Substitutions in a minibinder against Pseudomonas QslA

A tryptophan at the start of a helix marked one side of the site on the target, a LasR-specific antiactivator QslA domain-containing protein from Pseudomonas. Beside it lay a leucine-rich helical face and an exposed strand edge. All structures and binding verdicts here came from computation, with nothing measured.

Target sequence: MHSPAFTRAHHPTGKLFTTHIPAADGQPALELFWLQDCQAAIDAGQRRAERWLMEKEPASLWAVLLVGREGQVPEGQRTAYEVAFLARLQQRLLAQEAGS

Starting binder: MFSIRDIIFLFRHLIRRFLRMYSRGKLSYFLSPDGRLARIYASEDPEDLREGKRYQERRGFRELTFSEAFRHFLSQLSFLVRLLLRRLFR

This is the structural model for those sequences.
Amino acid sequence: MHSPAFTRAHHPTGKLFTTHIPAADGQPALELFWLQDCQAAIDAGQRRAERWLMEKEPASLWAVLLVGREGQVPEGQRTAYEVAFLARLQQRLLAQEAGS
Amino acid sequence: MFSIRDIIFLFRHLIRRFLRMYSRGKLSYFLSPDGRLARIYASEDPEDLREGKRYQERRGFRELTFSEAFRHFLSQLSFLVRLLLRRLFR
């Protein structure tokens, strides 16, 4: 998923990056605003969630979050990675229940 | 291997992170009159946080109190936990 991002070079607020999570099953629609450039961490989290879902015998979810954080994500962006991972996971789990 | 222990550890981790980030002023929740939520994750630059909050207020969102934010956080966390449990026991 590709979302436009605001950067300090092109927007007065600078590091305002957004992720949209639509409303579902009694949960309100949610917009996540990142006040620094976290796009690489967001992408990595989303990709790891997709991979976890494709695994026939999925690895420990807790270990996956810890390992991905340490090896590929700067410490200052690890929350963005975790949030993006879990948001994508939620999105896909909902889609699987609805149509798969 | 994905198990119930993962869900328990995740639940505790996310509550702990919410409390830590909220108490440090790194996380704010905003709500629109029609019920849409916005979360702002701050950087190290306090001016960015101020401008991000100003943007939310300009578009009609109001900043939530801790109690309101925590309630929404727990609702969203509970929803995720239910989905993970369904996956585990499907």

The 90-residue binder paired its second strand with target residues A29 to L35. Its first helix lay against target W62 and E82, and its third against target L86 to E97. Each step was compared with the best design so far, the working design. Below, substituted positions belong to the binder, and the residues they contact belong to the target.

Step 1, F2E+F9R+H13Y+F79Q, was predicted to be tolerated, with no real gain. Q79 traded the phenylalanine's packing on Q27, Q90 and L94 for hydrogen bonds to D25. E2 lost W52, R9 stayed on W62, and Y13 left W62 but hydrogen-bonded to R69 and E82. The starting binder remained the working design.

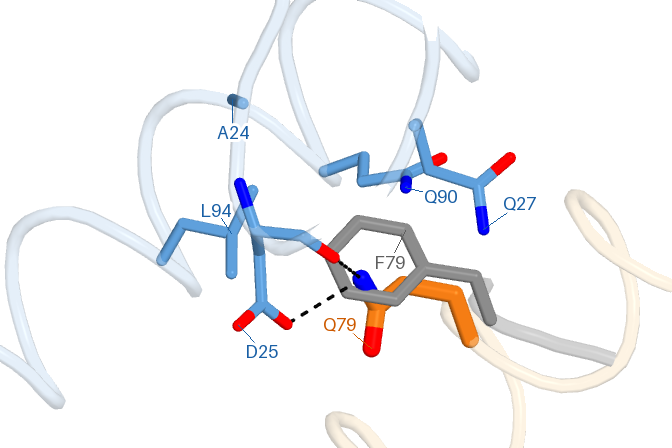
F79Q near target D25, Q27, Q90 and L94, with the old side chain gray, the new one orange and target residues blue. In every panel, a dashed line is a polar contact in that particular model; a bond that most other predictions lack is treated as absent in the text.

F9V+A42I, step 2, was expected to reduce affinity and was dropped. V9 still touched W62. I42 packed on W34 and made the backbone bonds to F33 and L35 previously made by binder Y41, suggesting that the strand pairing had slipped by one residue.

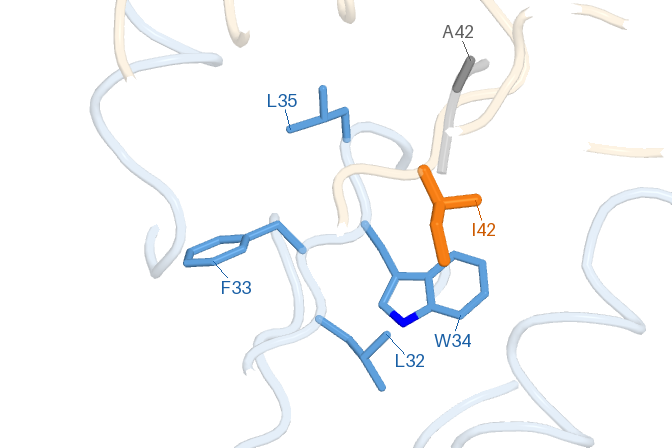
A42I beside target F33, W34 and L35.

In step 3, R36M+Y41F+L49A+L80F was predicted to be damaging. F41 lost the tyrosine's backbone bonds and its packing on L32, W34 and T79, while M36 took over the backbone bond to A29, another apparent slip. A49 scarcely reached L35. F80 added L89 and Q90, but the set was discarded.

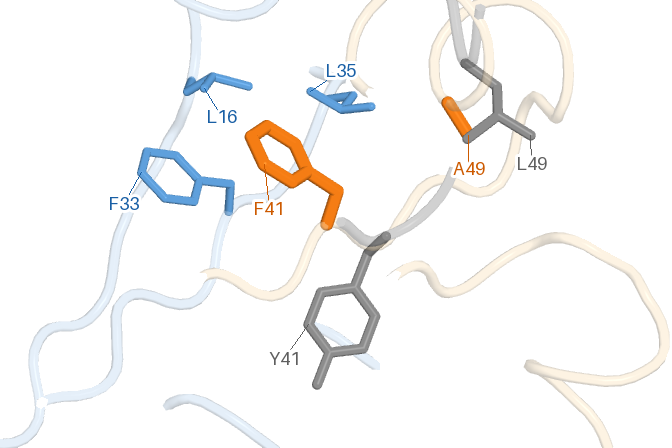
Y41F and L49A near target F33 and L35, with the old binder laid onto the new pose.

Step 4 tried D6I+L10V+R17H+Y41I, and the expected loss of affinity was large. I6 could not reproduce the aspartate's hydrogen bonds to S60 and the backbone of L61 and W62. H17 gave up the salt bridge to E82, V10 moved from L86 to L61 and W62, and I41 lost its strand bonds. Any of these could have contributed.

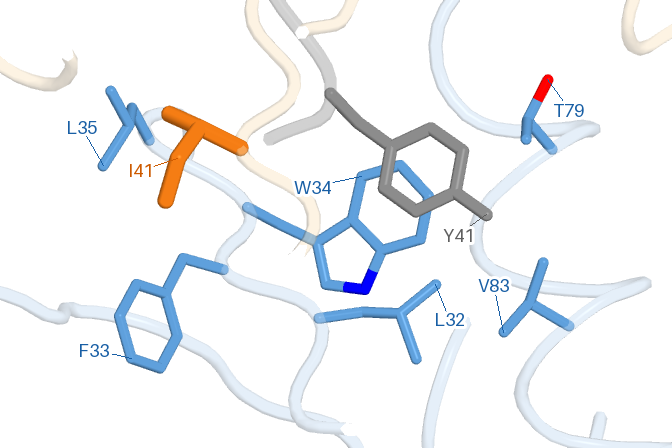
Y41I among target L32, F33, W34 and L35.

Step 5, L37P+S43N, was predicted to be advantageous and became the working design. P37 kept the packing on P28 and L30 and the backbone bond to E31 but, lacking an amide hydrogen, lost the bond to A29. N43 met L35 just as serine had. The contacts did not explain the gain, though proline may have stiffened the strand.

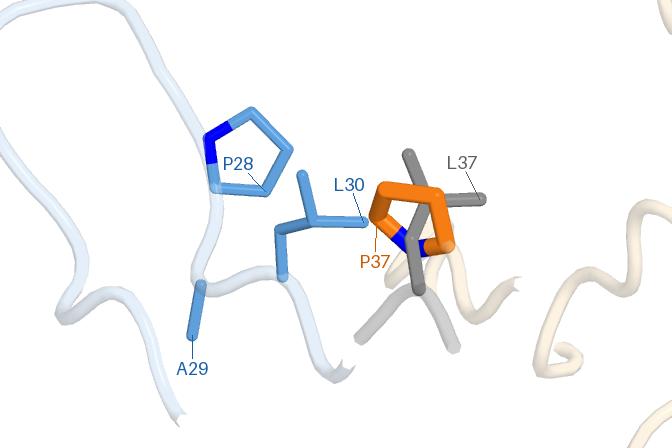
L37P against target P28, A29 and L30.

With Q76R+F79Q in step 6, expected affinity hardly moved. The longer R76 reached across Q27 and L30, hydrogen-bonding to Q27 and the P28 backbone. Q79 bonded to Q90 and the D25 backbone but left L94. The pair was not kept.

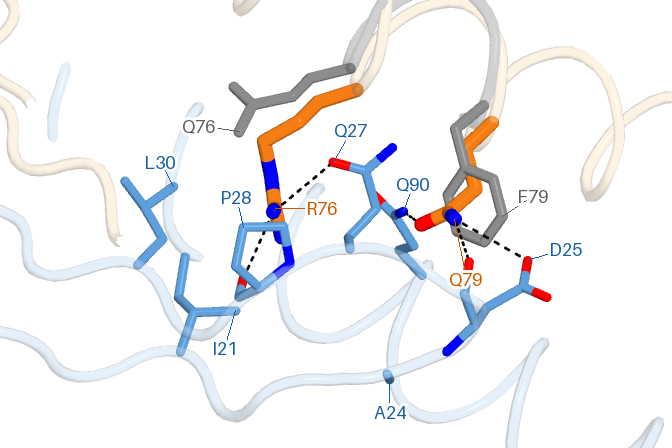
F79Q and Q76R near target D25, Q27, L30 and Q90.

L10I+R39I+A42G+F79Q, step 7, was predicted to be tolerated, leaving the working design unchanged. I10 packed on L61 instead of L86. I39 preserved the arginine's backbone bonds and packing on L30 and L32, so charge seemed unnecessary there. G42, like alanine, only grazed L35, and Q79 again bonded to Q90.

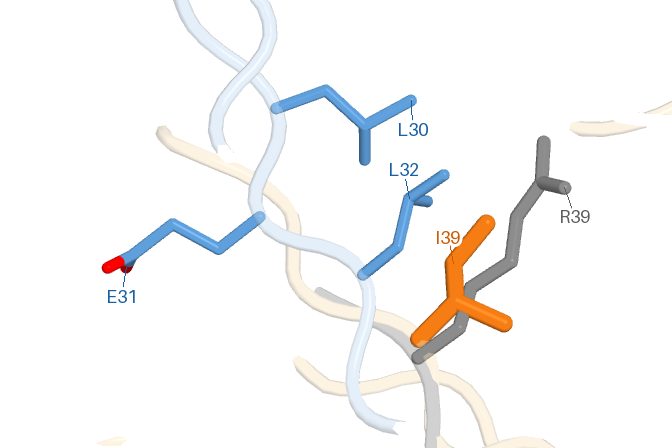
R39I beside target L30, E31 and L32.

For step 8, L10S+A42L+E51D+L84V, the prediction was severe damage. No reliable bound arrangement emerged, so new contacts could not be read. Shrinking the leucines that had touched L86, L61 and L93 may have thinned the hydrophobic contact, and L42 added bulk beside the paired strand.

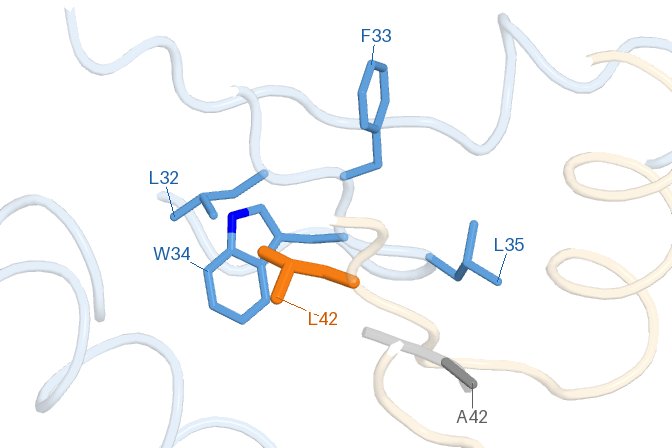
A42L near target F33, W34 and L35, with the variant laid onto the earlier design's pose.

Step 9, M1A+L10I+Q76R+R87Y, was expected to enhance affinity, and all four substitutions entered the working design. Where arginine had packed only on L93, Y87 also covered W52 and L53, an aromatic ring suiting that hydrophobic patch. I10 and R76 repeated their contacts from earlier neutral steps, and A1 made little contact. That pointed to Y87, although it was never tested alone.

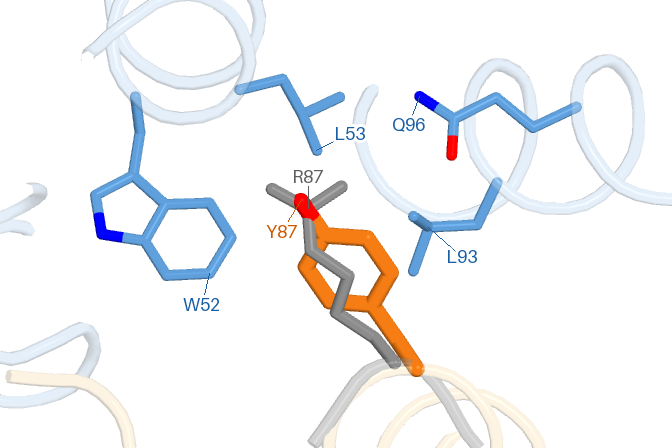
R87Y near target W52, L53 and L93.

R39I+F61Y made no appreciable difference to predicted affinity in step 10 and was set aside. I39 again preserved the strand contacts, and Y61, like phenylalanine, only brushed E31.

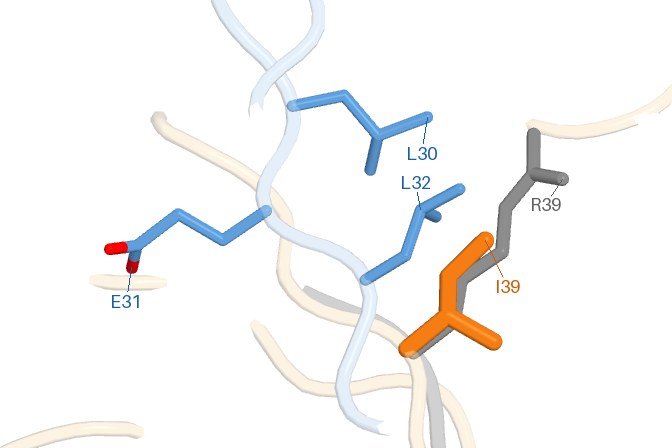
R39I alongside target L30, E31 and L32.

Step 11 combined R39I+F79Q, which was predicted to be tolerated but no better, and was not adopted. I39 behaved as before. Hydrogen bonds from Q79 to D25 and Q90 apparently offset lost packing on Q27 and L94, plausible for such a partly polar patch.

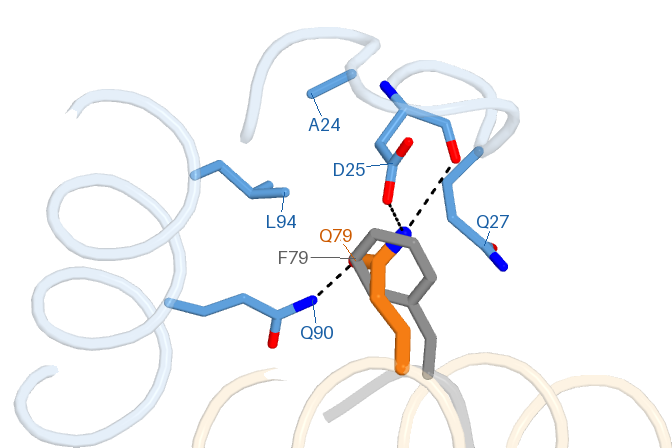
F79Q among target D25, Q27, Q90 and L94.

In step 12, L80Y+Y87M was expected to reduce affinity. M87 retained W52 and L53's neighbor in the patch, L93, but lost L53 itself. Y80 added Q90 to its L86 contact, while binder R76 lost its hydrogen bond to Q27. Either the lost ring at 87 or the extra bulk at 80 could have been responsible, and neither substitution was kept.

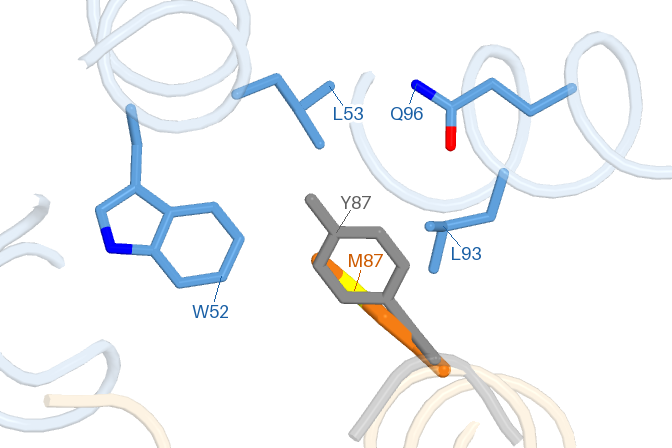
Y87M near target W52, L53 and L93.

H13Q+P37V+F61K+L84F, step 13, was predicted to be highly damaging. Q13 lost the histidine's hold on W62 and E82, and binder R17 and M21 came off T79, suggesting a displaced first helix. Gains elsewhere did not compensate: V37 restored the A29 backbone bond, K61 formed a salt bridge with E31, and F84 packed on four leucines.

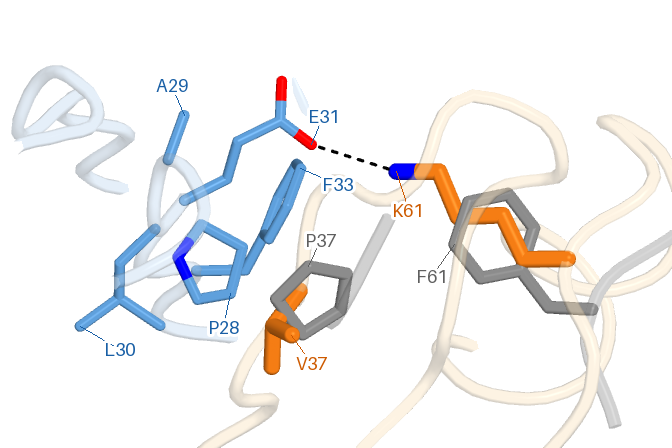
P37V and F61K near target P28, A29, L30 and E31.

Expected affinity fell with Y41F+N43K+Y55A+R86K in step 14. F41 again lost its strand bonds, K43 left L35, and A55 no longer reached F33, while K86 kept the salt bridge to E97. Binder P37 also lost its backbone bond to E31, so the pairing appeared to have loosened broadly.

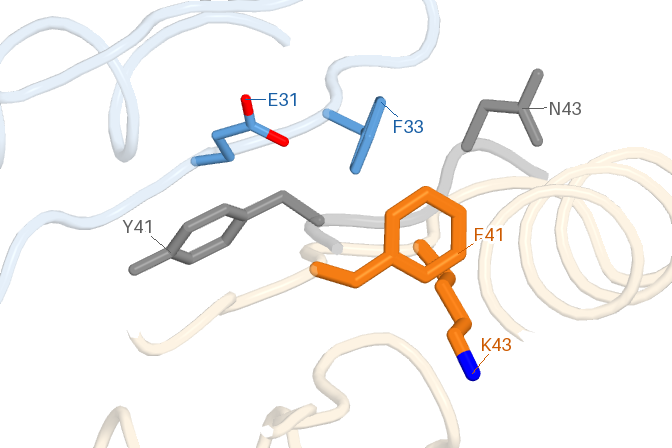
Y41F and N43K near target E31 and F33, with the old binder laid onto the new pose.

Step 15, D6E+A42L+R59K+L84F, was predicted to be severely damaging and gave no dependable complex. The longer E6 may have fitted poorly where aspartate capped the target helix at L61 and W62, and K59 altered a salt bridge partner of E31. However, L42 and F84 had each appeared in earlier large losses, so the cause stayed open.

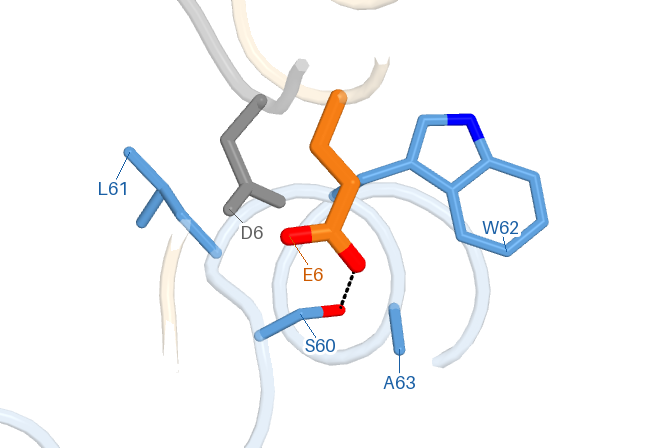
D6E beside target S60, L61 and W62.

Y41R+E51I, step 16, was expected to reduce affinity sharply. R41 still reached W34 and hydrogen-bonded to T79, but lost L32 and the backbone bond to L35. I51 gained a contact with R8 where glutamate had none that persisted. A charge replacing the ring in a largely hydrophobic pocket seemed the likelier cause.

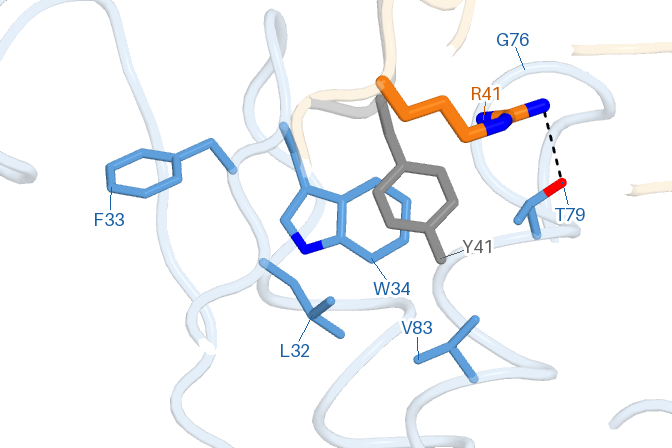
Y41R among target L32, W34, T79 and V83.

In step 17, A38E+A42R+N43D+L49F was predicted to be damaging and was discarded. E38 placed a negative charge near E31, probably a repulsive pairing. D43 moved from L35 to Q36, and although R42 and F49 packed on L35, binder P37 lost its backbone bond to E31.

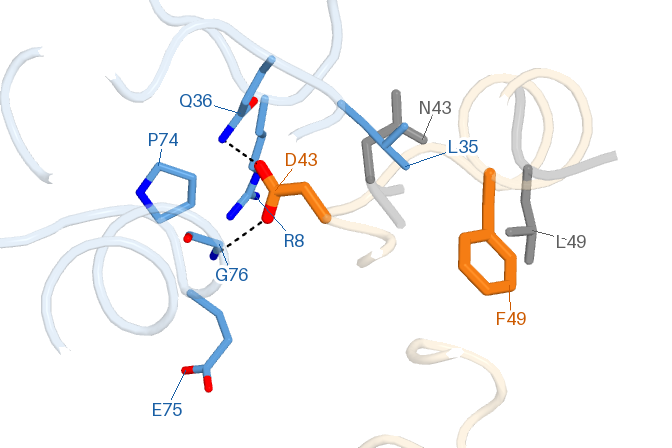
N43D and L49F near target L35 and Q36.

The best design overall came from step 9 and carried M1A+L10I+L37P+S43N+Q76R+R87Y. It had a confidently modelled interface and was expected to bind better than the start.

Final binder: AFSIRDIIFIFRHLIRRFLRMYSRGKLSYFLSPDGRPARIYANEDPEDLREGKRYQERRGFRELTFSEAFRHFLSRLSFLVRLLLRYLFR

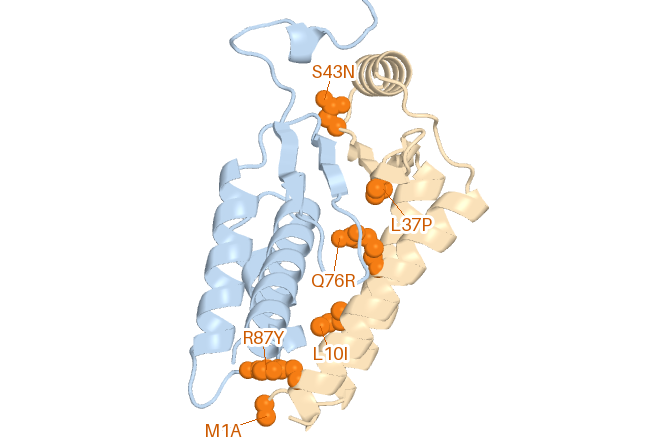
The final complex, with the target pale blue, the binder pale orange and side chains that differ from the start as orange spheres.

The predictions favored a binder strand paired in register with target E31 to L35, with tyrosine at binder position 41 against target L32, W34 and T79. They favored proline at 37 with asparagine at 43, and a small residue at 42, while 39 accepted arginine or isoleucine. On the first helix, the favored designs had aspartate at 6 capping the target helix, histidine or tyrosine at 13, and arginine at 17 facing target E82. On the third, they had tyrosine at 87 over target W52, L53 and L93, arginine at 76, leucines at 80 and 84, and phenylalanine or glutamine at 79.

Since substitutions were always tested in groups, the warnings remained inferences. The predictions argued against replacing binder D6, Y41 or L84, adding bulk at 42 or 80, and placing an acid beside target E31.